# Mutating a nanobody against a PAS domain-containing protein

The target is a PAS domain-containing protein from *Lactobacillus delbrueckii*.

Target sequence: MKKRSKQAELAKIAQSEAPIALYQSKSKQIKAIAVSKGLCELYGLPAAELKQLLEQDLFAGLHLDDQPGVQADLTSFTNRDSSGYQSIYRIKLPGQEDYVLFQAQGKFLEDTDCFLVWYTEIVDQPPAGPDHG

Starting nanobody, numbered sequentially along the chain: QVQLVESGGGLVQAGGSLRLSCAASGSDISEYIIGWYRQAPGKQRELVAAININGVPGYADSVKGRFTISRDNAKNTVYLQMNSLKPGDTAVYYCNLVGPGQLPTDGYWGQGTQVTVSS

Predicted structure:
Amino acid sequence: MKKRSKQAELAKIAQSEAPIALYQSKSKQIKAIAVSKGLCELYGLPAAELKQLLEQDLFAGLHLDDQPGVQADLTSFTNRDSSGYQSIYRIKLPGQEDYVLFQAQGKFLEDTDCFLVWYTEIVDQPPAGPDHG
Amino acid sequence: QVQLVESGGGLVQAGGSLRLSCAASGSDISEYIIGWYRQAPGKQRELVAAININGVPGYADSVKGRFTISRDNAKNTVYLQMNSLKPGDTAVYYCNLVGPGQLPTDGYWGQGTQVTVSS
């Protein structure tokens, strides 16, 4: 794979308004390679800080009771025992006192050791439609 | 070559307290996330407390308010203060060090220390 096309892909991820991150799974280590603008906004952190946080602690802010399930899901996915990654968990974002509910979904990029994860905050009430009344 | 040795386990009556220690050698714990796990007979190992490199702790709901994790990087040691112990806390307790990008099960583990809480 050409070095230039890899840089273009990373730039596309970094510019995304969707809350996504790119990881590399190698030698029983997961490294955060890129984080999107949308994910930075969700965490309230600049990209360099968010990337460092995720590199230091894959489960930063996760409710401790949810970590074993998320770990099991990630282990199954990175061992290629499942075709996709999905977890739902409580997370306390930086500077927040309360947990919020996240869903994470992920897939490996074809023919690579890299995978993309998409994050969604789950809220109790449905979003307001354009015209309900 | 990281080695972890847990100590401080024992037999205690319900309502009592114990302080577990996890002494590390072969590496500086300041760069590791540290967890305490427990395993009761016939059950899967469960995470009860963790502390990150900045000293921010997290607790399972079943122990929150009763257990306190702390780290002393100068002594290369992690502690679990267990108060208001219940028979359901009976288990072998393990400490775990997790390096950057590691999943916790792939980190370093101690041999465990038995905690038995009698009613």

All structures and outcomes here are computed, and none comes from a measurement.

## 1. What does Tyr59Arg + Asp106Asn do?

The nanobody's Tyr59, in CDR2, grazes target His63 and Leu64, while its Asp106, in CDR3, rests against target Lys28. The variant is predicted to bind far more weakly than the starting design, which remains the incumbent. No reliable pose emerges, and the effects of the two mutations cannot be separated.

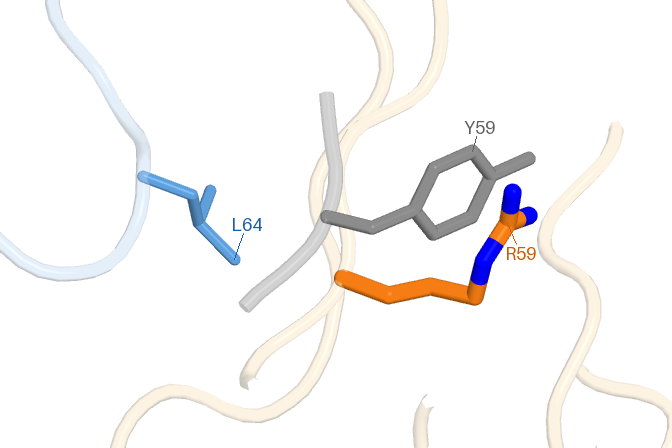
Tyr59Arg near target Leu64, with the old side chain gray, the new one orange and the target blue. In every panel, a dashed line is a polar contact in that particular model; the description keeps to bonds found in a majority of the models.

## 2. How does Pro100Tyr fare?

Pro100 in CDR3 hydrogen-bonds through its backbone to target Gln29. Predicted affinity decreases sharply, and the variant cannot be placed with confidence. Proline's ring may hold the loop in a shape that a bulkier, less constrained tyrosine does not maintain.

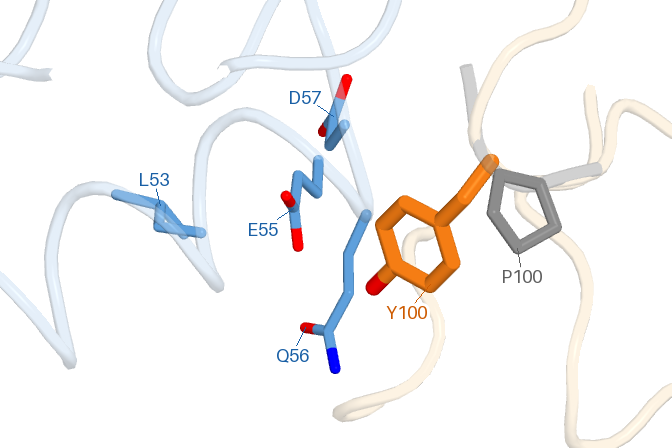
Pro100Tyr laid onto the incumbent's pose, with target Leu53, Glu55, Gln56 and Asp57.

## 3. What follows from Thr105Ser?

Thr105 in CDR3 only brushes target Gln71. Predicted binding is about the same, so the incumbent stays. Serine forms a hydrogen bond to Gln71, which may gain little because it replaces bonds to water.

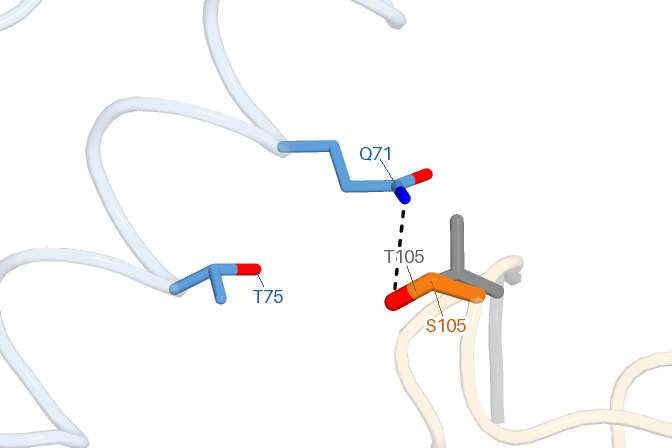
Thr105Ser beside target Gln71 and Thr75.

## 4. What is the effect of Ala50Pro?

Ala50 in CDR2 makes marginal contact with target Leu64. The modelled interface deteriorates, leaving no dependable pose. Proline lacks a backbone NH and restricts backbone angles, so it may distort the nanobody locally.

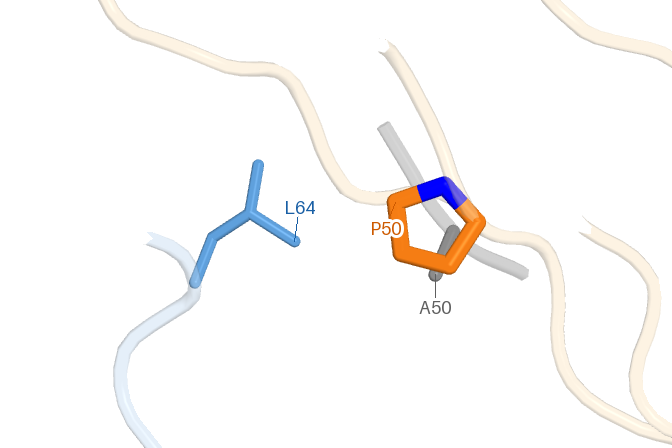
Ala50Pro beside target Leu64.

## 5. What happens with Gly101Pro?

Gly101 in CDR3 forms backbone-to-backbone hydrogen bonds with target Ile30 and Glu55. Predicted binding is much weaker, and the binding geometry is uncertain. Such a close approach between backbones probably depends on glycine's small size and flexibility.

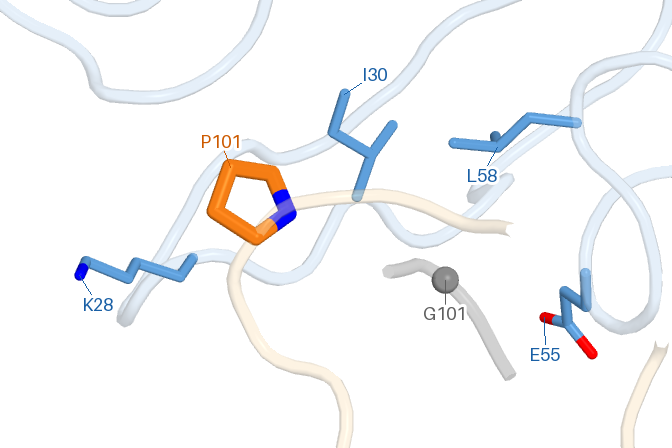
Gly101Pro laid onto the incumbent's pose, with target Lys28, Ile30, Glu55 and Leu58.

## 6. How does Asp106Ser compare?

The nanobody's Asp106 lies against target Lys28. With serine, predicted affinity decreases. There is no trustworthy pose to inspect, but serine may be too short to preserve that contact.

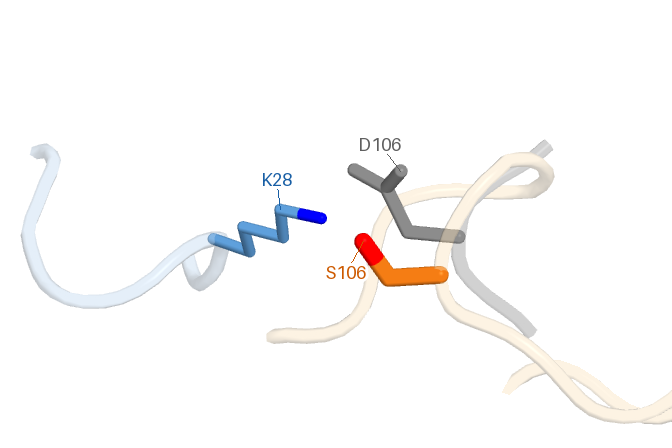
Asp106Ser laid onto the incumbent's pose, with target Lys28.

## 7. What does Asp106Pro do?

This mutation replaces the same CDR3 aspartate next to target Lys28. The modelled interface deteriorates severely, and no placement is convincing. Proline could both give up the contact and bend the loop unfavorably.

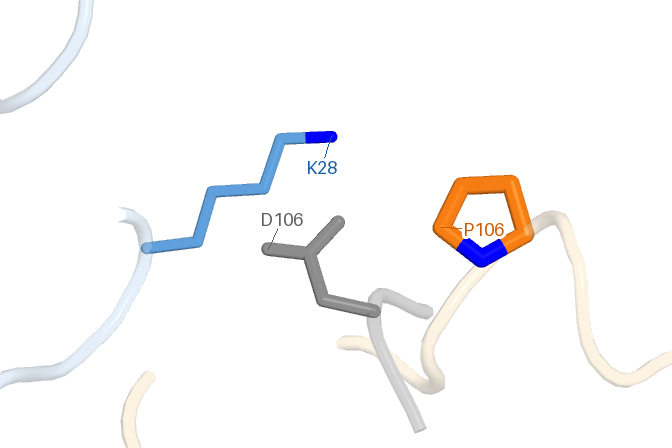
Asp106Pro laid onto the incumbent's pose, with target Lys28.

## 8. How does Asp106Tyr fare?

Again the nanobody gives up the aspartate that touches target Lys28. The variant is predicted to bind far more tightly and becomes the incumbent. Tyr106 keeps the Lys28 contact and adds a hydrogen bond to target Asn79. Its ring probably suits the hydrocarbon part of lysine while carrying a hydroxyl far enough to reach the asparagine. A negative charge appears unnecessary here.

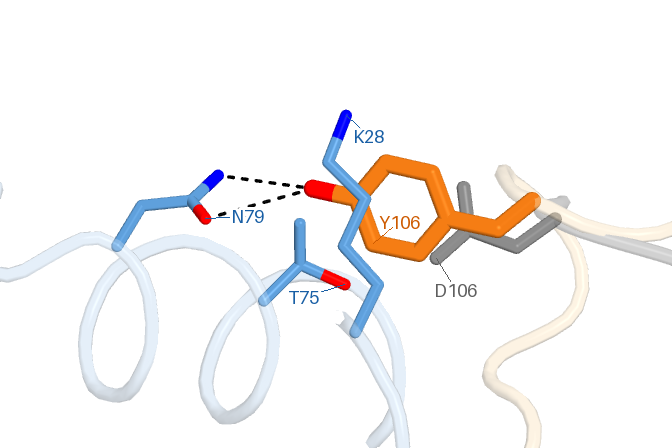
Asp106Tyr with target Lys28, Thr75 and Asn79.

## 9. What follows from Pro104Ala + Thr105Glu?

In the incumbent's CDR3, Pro104 sits against target Gln71 and Thr105 skims target Thr75. Predicted binding is stronger, and both mutations are carried forward. Ala104 makes a backbone hydrogen bond to Gln71, while Glu105 still hardly meets Thr75. Replacing proline frees a backbone NH, which could explain the new bond, although neither mutation is tested alone.

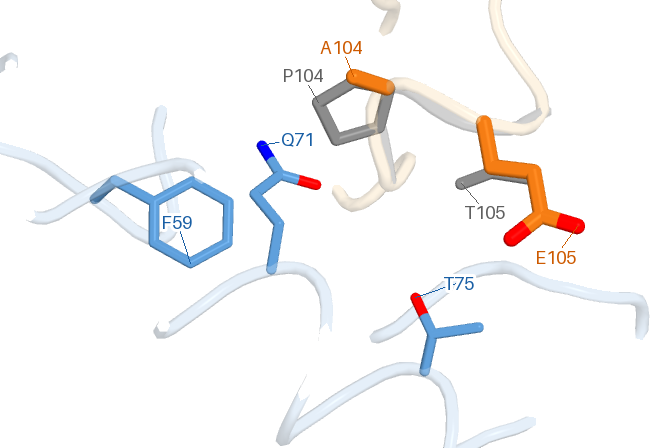
Pro104Ala + Thr105Glu with target Phe59, Gln71 and Thr75.

## 10. What is the effect of Leu103Arg?

Leu103 in CDR3 nestles among target Ile30, Phe59, Leu74 and Thr75. Predicted affinity decreases steeply, and the variant has no well-defined pose. This largely nonpolar patch likely accommodates leucine well but offers little compensation for burying arginine's charge.

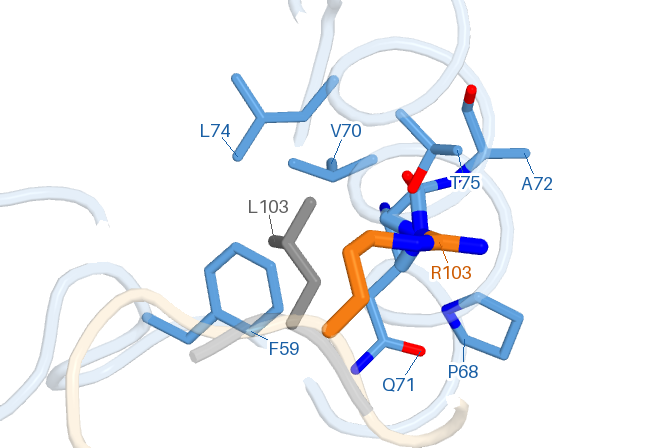
Leu103Arg with nearby target residues, including Phe59, Gln71, Leu74 and Thr75.

## 11. What happens with Gly101Arg?

The incumbent's Gly101 pairs its backbone with that of target Ile30. The variant is predicted to bind much more weakly. Arg101 keeps that bond, adds one to target Gln29, and presses against target Ile30, Lys31 and Glu55. However, the pose shifts: nanobody Pro100 loses its backbone hydrogen bond to target Gln29, and nanobody Tyr106 loses its bond to target Asn79. Making room for the side chain seems to cost more than the new contacts return.

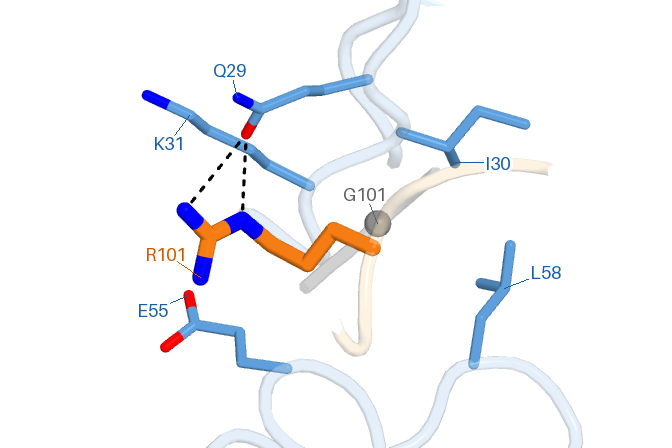
Gly101Arg with target Gln29, Ile30, Lys31, Glu55 and Leu58.

## 12. How does Gly99Leu compare?

Gly99 in CDR3 has no persistent contact with the target. The modelled interface improves, making this variant the incumbent. Leu99 leans on target Gln29. Elsewhere, nanobody Asn52 and Asn54 gain hydrogen bonds to target Asp57 and Gln56, respectively, and nanobody Pro100 also meets that glutamine. Leucine may fill spare space and steady the loop, helping CDR2 settle against the target.

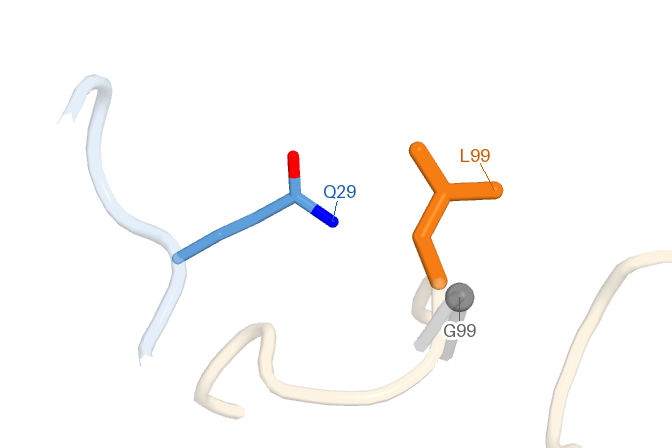
Gly99Leu beside target Gln29.

## 13. What does Tyr106Arg do?

The nanobody's Tyr106 contacts target Lys28 and hydrogen-bonds to target Asn79. With arginine, predicted binding is far weaker. The Lys28 contact survives, but the Asn79 bond disappears, as does a contact between framework Leu47 and target Pro68. Placing a positive charge beside lysine probably adds to the cost.

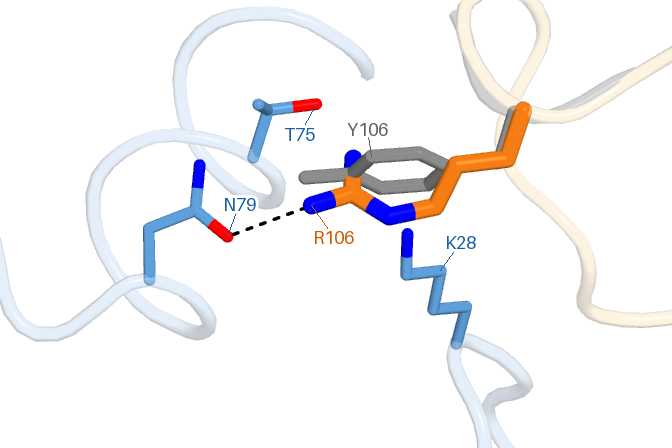
Tyr106Arg with target Lys28, Thr75 and Asn79.

## 14. How does Ile33Phe fare?

Ile33 in CDR1 rests on target Asp57. Predicted affinity decreases greatly. Phenylalanine touches the same residue, so the contacts do not explain the loss, though its larger ring may fit poorly.

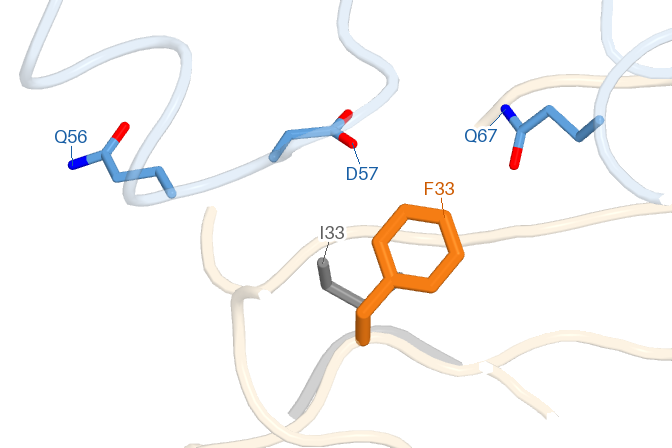
Ile33Phe with target Gln56, Asp57 and Gln67.

## 15. What follows from Glu105Gly?

Glu105 in CDR3 makes only glancing contact with target Thr75. Predicted affinity is essentially unchanged, and the incumbent keeps glutamate. Glycine has no lasting target contact, suggesting that a side chain here contributes little.

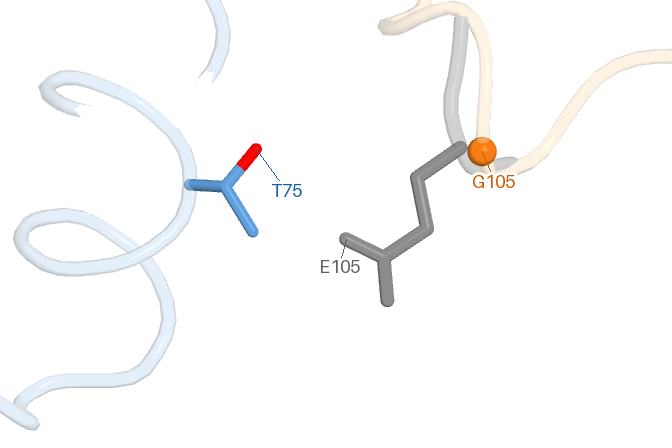
Glu105Gly beside target Thr75.

## What does this target want from a binder?

The best design is variant 12, carrying Gly99Leu + Pro104Ala + Thr105Glu + Asp106Tyr. It is predicted to bind far more tightly than the starting nanobody, and its interface is modelled with confidence.

Final sequence: QVQLVESGGGLVQAGGSLRLSCAASGSDISEYIIGWYRQAPGKQRELVAAININGVPGYADSVKGRFTISRDNAKNTVYLQMNSLKPGDTAVYYCNLVLPGQLAEYGYWGQGTQVTVSS

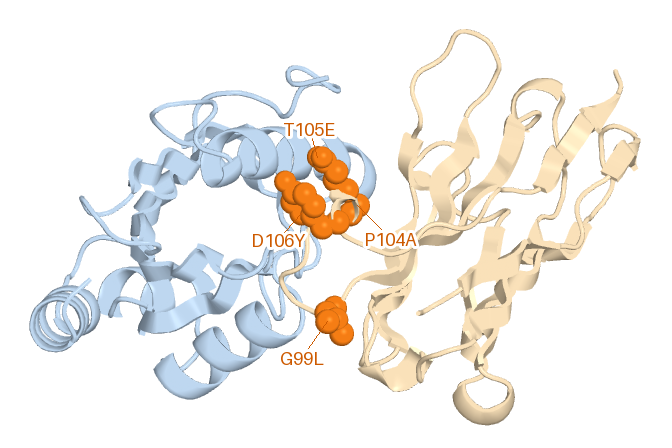
The final complex, with the target pale blue, the nanobody pale orange and the side chains that differ from the start as orange spheres.

The predictions favor a CDR3 that combines close backbone contact with well-placed side chains. Tyrosine is the best residue tried at nanobody position 106, where it spans target Lys28 and Asn79. Nonpolar Leu103 suits the patch around target Ile30, Phe59 and Leu74, and Leu99 adds packing against target Gln29. The nanobody's Pro100, Gly101 and Ala104 supply backbone hydrogen bonds to target Gln29, Ile30 and Gln71, respectively, though Ala104 is introduced only together with Glu105. Nanobody position 105 appears tolerant.

Outside CDR3, the model places nanobody Ile33 and Asn52 against target Asp57, and nanobody Ile53 and Asn54 against target Gln56, giving each an aliphatic contact and a hydrogen bond. Framework Leu47 meets target Leu64, Gln67 and Pro68, while framework Asp61 bonds to target His63 and Asp65. Of these nanobody residues, only Ile33 is varied.

In the nanobody, the predictions favor avoiding arginine at 101, 103 or 106, proline at 50, 101 or 106, serine at 106, tyrosine at 100 and phenylalanine at 33. Extra contacts appear worthwhile only when they leave the rest of the interface in place.